Designing an antibody Fv against dUTP diphosphatase

How does an antibody grip a surface where acidic, basic and greasy side chains lie close together? That is the problem at this site on dUTP diphosphatase, where a charge that attracts one neighbour may repel the next. Nothing here has been assayed: the structures, and all changes in binding, are a model's predictions.

The target sequence: MIKIKLTHPDCMPKIGSEEAAGMDLRAFFGTNPNSDLRAIAPGKSLMIDTGVAMEIPQGWVGIVVPRSSLGKRKLMIANTAGVIDSDYRGTIKMNLFNYGSELQTLENFERLCQIVIVPHYSTHHFEIVDELEETVRGEGGFGSSGSK

The starting Fv: VH: DVQLQESGPSLVKPSQTLSLTCSVTGDVSKVREVSWIRKFPGNRLEYMGFVDSKDETGYNPSLKSRISITRDTSKNQYYLDLNSVTTEDTATYYCANLRDGYWGQGTLVTVSA VL: DIVLTQSPATLSVTPGNSVSLSCRASQSVFFAIHWYQQKSHESPRLLIKYANILMSGIPSRFSGSGSGTDFTLSINSVETEDFGMYFCQQDLFDNPTFGGGTKLEIK

Modelled complex:
Amino acid sequence: MIKIKLTHPDCMPKIGSEEAAGMDLRAFFGTNPNSDLRAIAPGKSLMIDTGVAMEIPQGWVGIVVPRSSLGKRKLMIANTAGVIDSDYRGTIKMNLFNYGSELQTLENFERLCQIVIVPHYSTHHFEIVDELEETVRGEGGFGSSGSK
Amino acid sequence: DVQLQESGPSLVKPSQTLSLTCSVTGDVSKVREVSWIRKFPGNRLEYMGFVDSKDETGYNPSLKSRISITRDTSKNQYYLDLNSVTTEDTATYYCANLRDGYWGQGTLVTVSA
Amino acid sequence: DIVLTQSPATLSVTPGNSVSLSCRASQSVFFAIHWYQQKSHESPRLLIKYANILMSGIPSRFSGSGSGTDFTLSINSVETEDFGMYFCQQDLFDNPTFGGGTKLEIK
């Protein structure tokens, strides 16, 4: 069980279906009704607080990615994805970038991104070798596994 | 404060489309999402779906093939269309902003030949 | 779909006594449970948000508790105006669901 802390109850995450891998996170701009909107001009970025902090278990990592609806509005996470380490106790934040040509307005508590909790291999040492084992794919990429 | 009001026909024939309007008055800027919920005879409540200020929608999977929820921002109106109705669609229909707990008064729609 | 099972279906109580209404979820919804009251010929009225947050204007005799799968609405010293239907609702998942309701009636 992962403990979460919310800055405000309306920061409560949302899950799509019982098979959903991610938990949707919302924008949090505070509780002042005069400041419950934000805008991102074309070519600009805005740091968004979600109001959610997590106790991610050791050996696991949180990956923050946009919801599909953000791409339709030409918004992206500026550094591609958020990596939330298991010892981080601050609220989860994302830096949204407007790569489109239109002003985009964000609303307080609007769902913007999702977090997926996955295991990681960061506690293992790597070994430098001269050769790697061969595979059918080898050094192939992008469509190399077959076009026939 | 915010007021929501449902309007539309009280009687619809089977196989037709049920169309309802939700009108929002008062502090309309506070309403960024409208949901439709129906109450069947016997007091069972069913969430039908929503539309928000970005025209994002989400529908109850059991209704997804028959339902459409839309809005007209210039009129502060939200619309429910439910296609191919049967007598099992007889219910009281509500529009609501669930986040803040604002509900319309409800409108009874009977589906009968 | 997340099934919410409310019990009992009907609860008879003498005014002045305290009661507890149960809502059990088929899987964890954390604390994303809301409680509504619906009296005859009225719309649902939101009482409790997120398991235990009392809405403005709701009497303090109402309280909520629970997390995960088991939730309780408590009414301390029931008043005659409290009789009616009570529903729980989850909204953790994209398809919110409602419980079947508990009818609170005079004994």

Residues are numbered sequentially along each chain, not by an antibody scheme. Antibody residues are marked VH or VL, and the others belong to the target. Each design is made from the reference, the best so far, and compared with it. The starting Fv is the first reference.

1. What happens if we change VH lysine 54 to tyrosine, in CDR-H2? Computed binding goes down sharply. The lysine packs against Arg73, despite their like charges, and hydrogen-bonds to the Thr105 backbone. With tyrosine the model cannot place the antibody reliably, so we can only suspect that the large ring fits poorly.

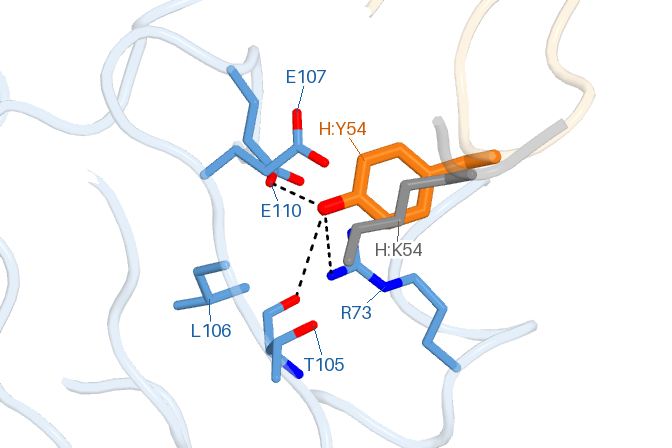
VH lysine 54 to tyrosine near Arg73 and Thr105, with the old side chain gray, the new one orange and target residues blue. These views use one predicted model apiece and draw its polar contacts as dashes; the text goes by what most predictions agree on, which may be fewer bonds.

2. What about VL aspartate 94 to histidine, in CDR-L3? This design underperforms badly in silico. The aspartate forms a salt bridge with Arg111, lies against Lys14 and Gly16, and shares a backbone hydrogen bond with Ile15, though it also sits near acidic Asp24. Histidine yields no dependable arrangement, perhaps because it removes the negative charge and adds bulk.

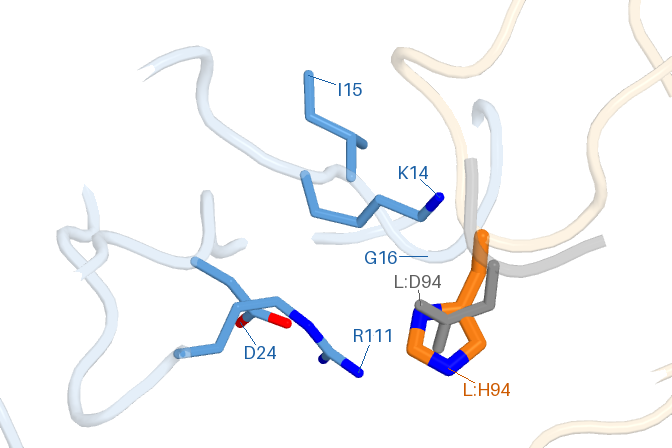
VL aspartate 94 to histidine, with Lys14, Ile15, Asp24 and Arg111.

3. How does VL aspartate 94 to asparagine fare? Computed binding goes down, though less steeply, and the binding geometry is again uncertain. Asparagine has nearly the shape of aspartate without its charge, which suggests that attraction to Arg111 matters more than relief from Asp24.

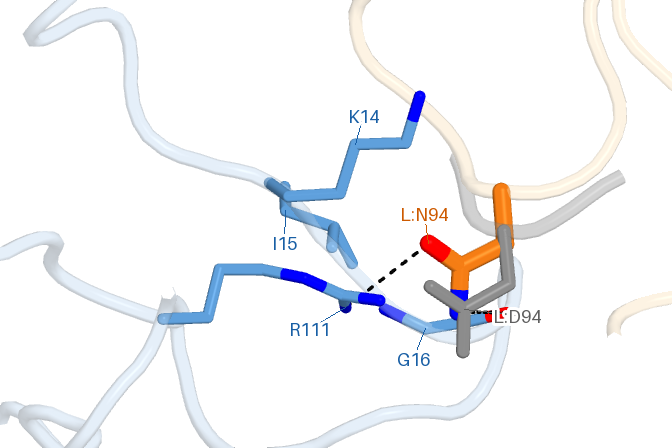
VL aspartate 94 to asparagine, with Lys14, Ile15 and Arg111.

4. And VL aspartate 94 to glutamate? It outperforms the reference in silico and takes its place. Glutamate keeps the Arg111 salt bridge, the Ile15 backbone bond and the Gly16 contact, remains near Asp24, and loses the packing on Lys14. It gains no partner, so the extra methylene may simply let the acid meet Arg111 more comfortably.

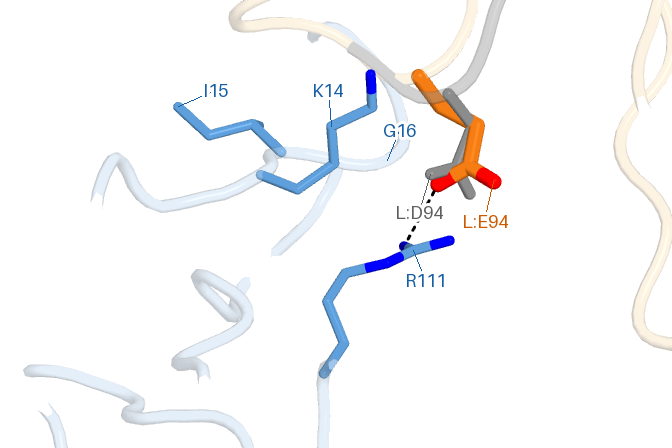
VL aspartate 94 to glutamate, with Lys14, Ile15, Gly16 and Arg111.

5. What does VL leucine 92 to glycine do in the same loop? Computed binding goes far down. Leucine rests on Met12 and Ile15, and its backbone hydrogen-bonds with that of Ile15. Glycine removes the hydrophobic side chain and probably loosens the loop; the model no longer settles on a trustworthy complex.

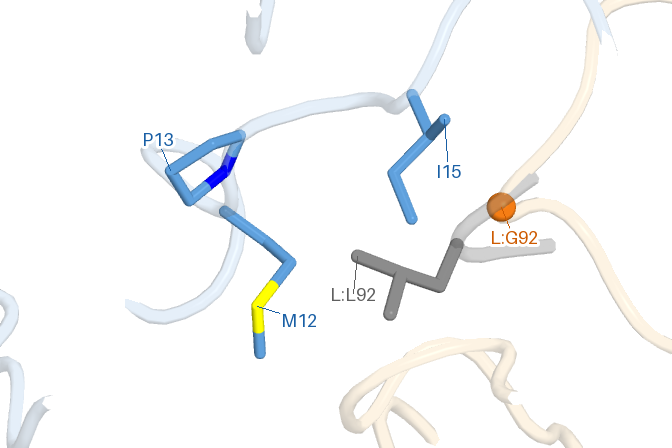
VL leucine 92 to glycine, with Met12, Pro13 and Ile15.

6. Suppose we change VH lysine 54 to histidine? Computed binding is about level, and the reference stays. Histidine still packs on Arg73, exchanging the Thr105 bond for hydrogen bonds to Arg73 and Glu110. The like-charge pairing disappears too, but gains and losses seem to cancel.

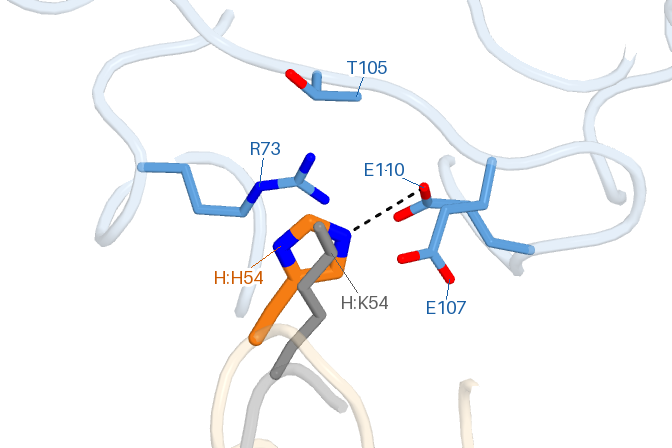
VH lysine 54 to histidine, with Arg73, Thr105 and Glu110.

7. What if VH lysine 54 to histidine comes with VH arginine 32 to tryptophan, in CDR-H1? The pair underperforms in silico. VH His54 again contacts Arg73 and Glu110. Tryptophan keeps the arginine's packing on Glu107 but only leans on Asp36, where there was a salt bridge. Other contacts shift, including the loss of VL Phe30 from Met12. Since histidine alone is neutral, the broken salt bridge is the likeliest cost.

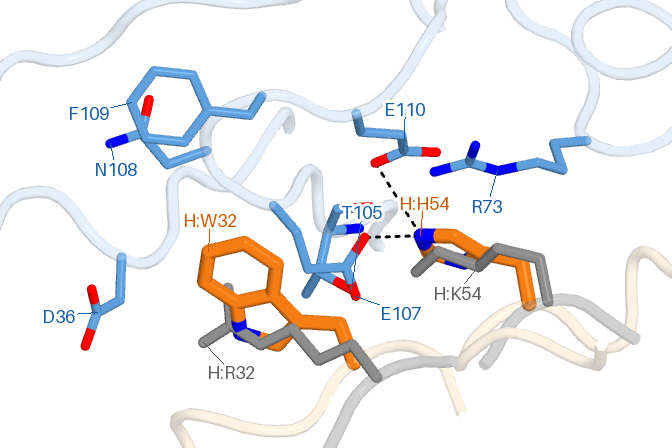
VH arginine 32 to tryptophan and VH lysine 54 to histidine, with Asp36, Arg73, Glu107 and Glu110.

8. Now pair VH lysine 54 to histidine with VL proline 96 to aspartate, in CDR-L3: what follows? Computed binding goes up, and both substitutions enter the reference. VH His54 packs on Arg73 and bonds to Glu110. The proline only grazes Lys14, whereas aspartate forms a salt bridge with it. VL Glu94 also settles against Lys14, while VL Phe93 leaves Ser17. Given design 6, the new charge pair probably supplies the gain.

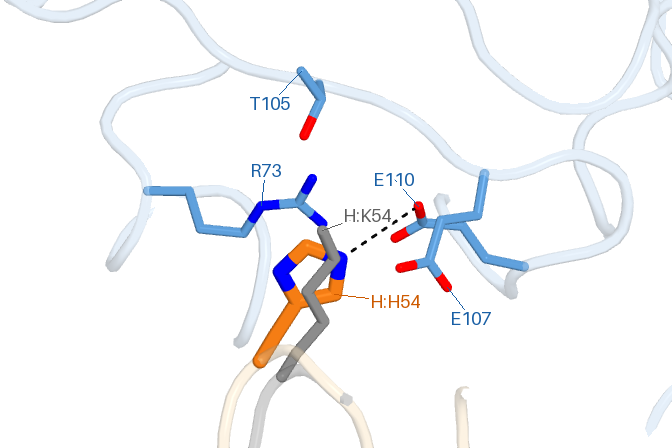
VH lysine 54 to histidine, with Arg73, Thr105, Glu107 and Glu110.

9. Does VL phenylalanine 30 to leucine, in CDR-L1, make a difference? Computed binding hardly moves, so phenylalanine stays. The ring packs on Ile4, while the smaller leucine just brushes Ile4 and Met12. Close packing here apparently contributes little.

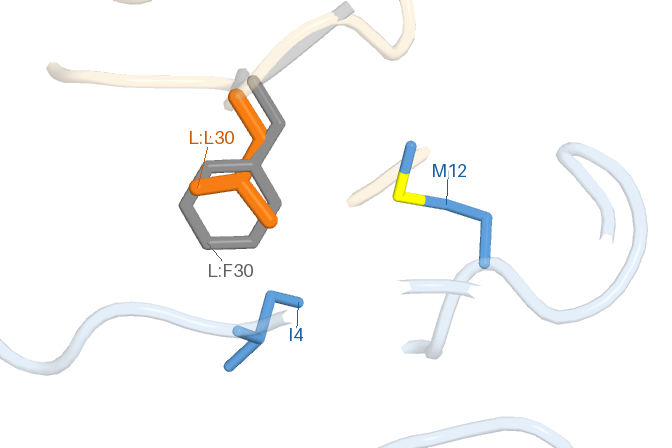
VL phenylalanine 30 to leucine, with Ile4 and Met12.

10. What comes of VL glutamate 94 to arginine? The design underperforms in silico. Arginine keeps the Ile15 and Gly16 contacts and forms a salt bridge with Asp24, but it gives up the bridge to Arg111 and brings positive charge near both Arg111 and Arg67. VH Glu56 picks up Arg111, seemingly without making up the loss. Every variant tried here is consistent with a preference for an acid.

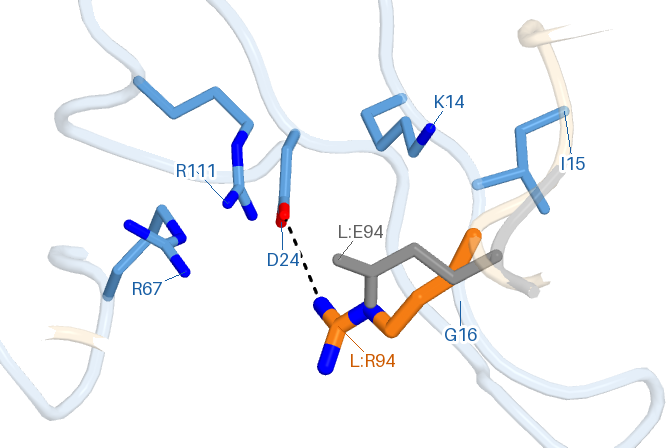
VL glutamate 94 to arginine, with Asp24, Arg67 and Arg111.

11. How about VL tyrosine 50 to valine, in CDR-L2, with VL aspartate 91 to tyrosine, in CDR-L3? Together they send computed binding down. VL Tyr50 covers Pro9, Asp10 and Met12 and hydrogen-bonds to Asp10; valine reaches only Pro9. The new VL Tyr91 keeps the backbone bond to Lys14 and packs on Met12, which VL Leu92 leaves. VH Arg99 gains a contact with Asp10. Losing the broad ring at VL 50 is a plausible cause, but neither substitution is tested alone.

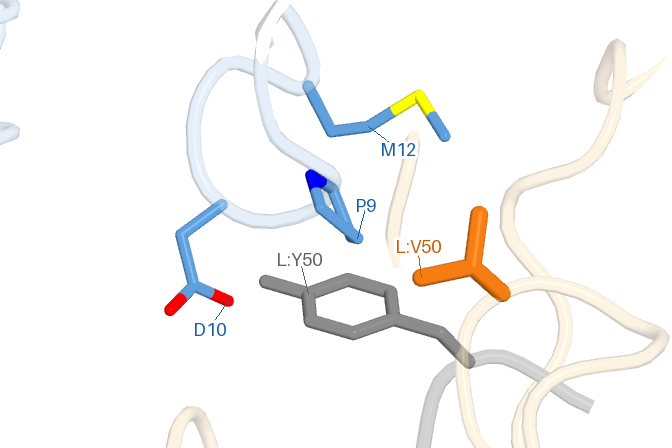
VL tyrosine 50 to valine, with Pro9, Asp10 and Met12.

12. Where does VH serine 53 to arginine, in CDR-H2, leave us? It ties with the reference in silico and is not kept. Serine's hydrogen bond to Glu107 becomes a salt bridge with added packing, and VH Arg32 gains a bond to the Asn108 backbone. The cost of ordering and desolvating a long charged side chain may offset these contacts.

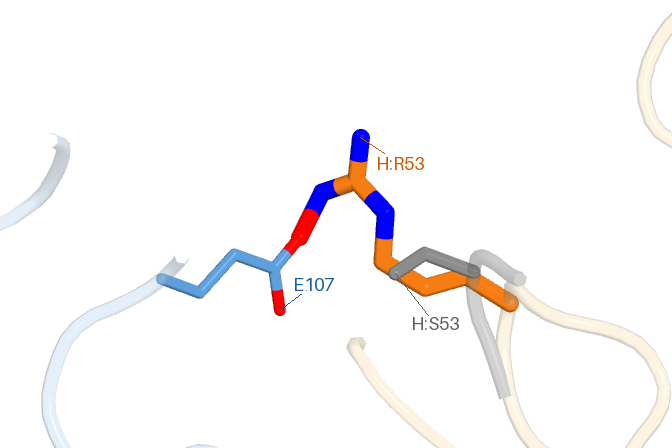
VH serine 53 to arginine, with Glu107.

13. What of its neighbour, VH aspartate 52 to asparagine? This design outperforms the reference in silico and replaces it. Neither side chain touches the target consistently, so contacts do not explain the result. Removing a negative charge might steady the loop or ease longer-range repulsion from acidic target residues.

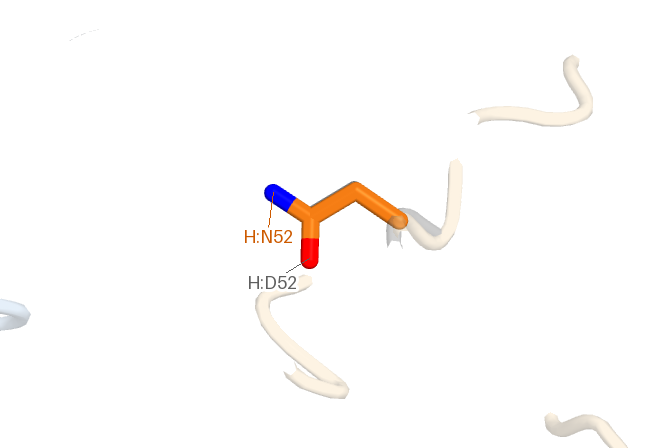
VH aspartate 52 to asparagine, with no target residue near enough to be drawn.

14. What happens with VH histidine 54 to arginine? Computed binding is essentially unchanged, and histidine remains. Arginine still packs on Arg73, turns the Glu110 hydrogen bond into a salt bridge and bonds to the Thr105 backbone, while VH Glu56 gains a bond to Ser69. Renewed positive charge beside Arg73 may cancel those benefits.

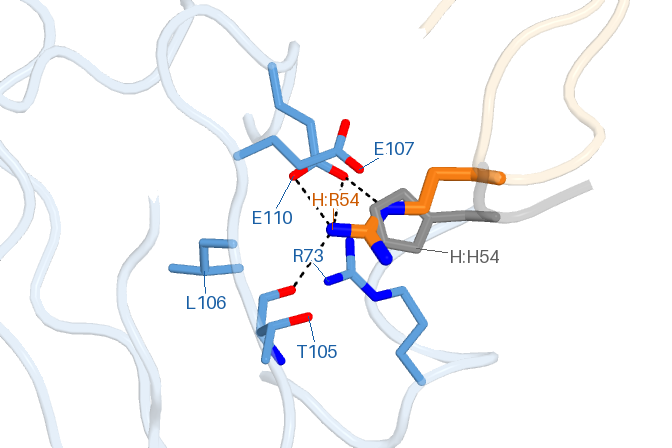
VH histidine 54 to arginine, with Arg73, Thr105 and Glu110.

15. And if we change VH arginine 32 to glutamate? Down goes computed binding. Arginine forms a salt bridge with Asp36 and packs on Leu37 and Glu107, whereas glutamate retains only a faint touch on Glu107. As in design 7, this acidic patch appears to prefer a positive partner.

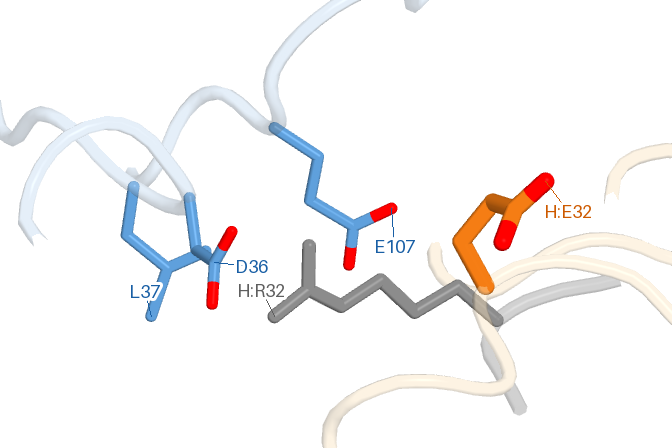
VH arginine 32 to glutamate, with Asp36, Leu37 and Glu107.

16. What is the effect of VL alanine 32 to valine, in CDR-L1? Valine underperforms alanine in silico. Both pack on Met12, but with valine present VL Tyr50 loses its own Met12 contact. The branched side chain probably crowds a space that a methyl group already fills.

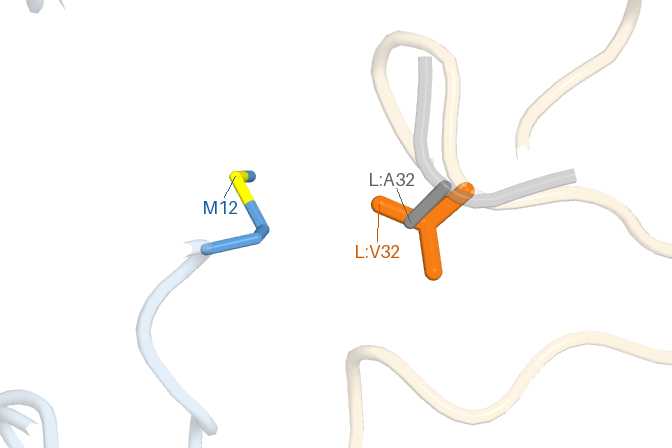
VL alanine 32 to valine, with Met12.

17. What do we get from VL phenylalanine 31 to asparagine with VL alanine 32 to tyrosine, both in CDR-L1? Computed binding goes down steeply. Phenylalanine lies across Leu6, Pro9 and Met12, but asparagine makes no lasting contact. VL Tyr32 keeps the Met12 contact and bonds to the Pro9 backbone, yet VL Tyr50 loses its packing on Asp10 and Met12, and VL Lys49 its salt bridge with Asp10. Lost hydrophobic cover and crowding may both contribute; this design cannot separate them.

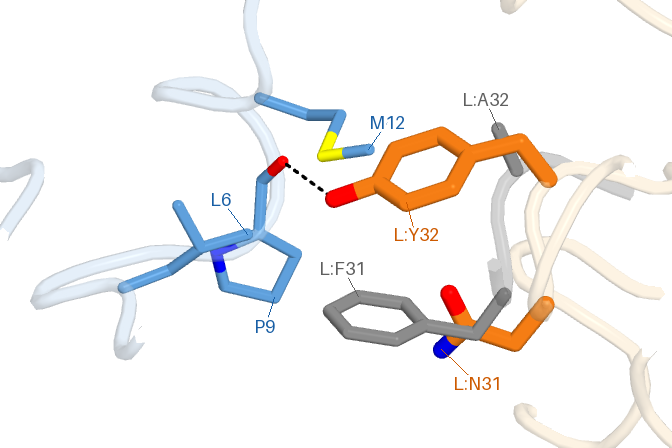
VL phenylalanine 31 to asparagine and VL alanine 32 to tyrosine, with Leu6, Pro9 and Met12.

The best overall is design 13, which carries VH Asn52, VH His54, VL Glu94 and VL Asp96. It far outperforms the starting Fv in silico, and its interface is predicted with confidence.

Its sequence: VH: DVQLQESGPSLVKPSQTLSLTCSVTGDVSKVREVSWIRKFPGNRLEYMGFVNSHDETGYNPSLKSRISITRDTSKNQYYLDLNSVTTEDTATYYCANLRDGYWGQGTLVTVSA VL: DIVLTQSPATLSVTPGNSVSLSCRASQSVFFAIHWYQQKSHESPRLLIKYANILMSGIPSRFSGSGSGTDFTLSINSVETEDFGMYFCQQDLFENDTFGGGTKLEIK

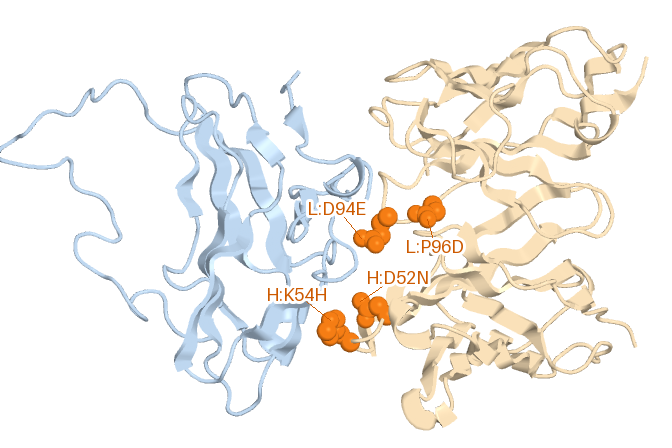
The whole final complex, with the target pale blue, the antibody pale orange and the side chains that differ from the start as orange spheres.

So what does this target want? The predictions favor hydrophobic cover over Leu6, Pro9, Met12 and Ile15, supplied by VL Phe31, Tyr50 and Leu92, with a small alanine at VL 32. CDR-L3 holds the Ile15 backbone and does best with acids: glutamate at VL 94 for Arg111, and aspartate at VL 96 for Lys14. VH 32 does best with arginine facing Asp36. The salt bridges from VL Lys49 to Asp10 and VH Glu56 to Arg67 are present in the best design, though neither position is varied.

The predictions also favor asparagine over aspartate at VH 52, and they allow some freedom at VL 30, VH 53 and VH 54, where lysine, histidine and arginine serve about equally. They argue against tyrosine at VH 54, extra bulk at VL 32, stripping side chains from the hydrophobic patch, and removing or reversing the charge at VL 94 or VH 32.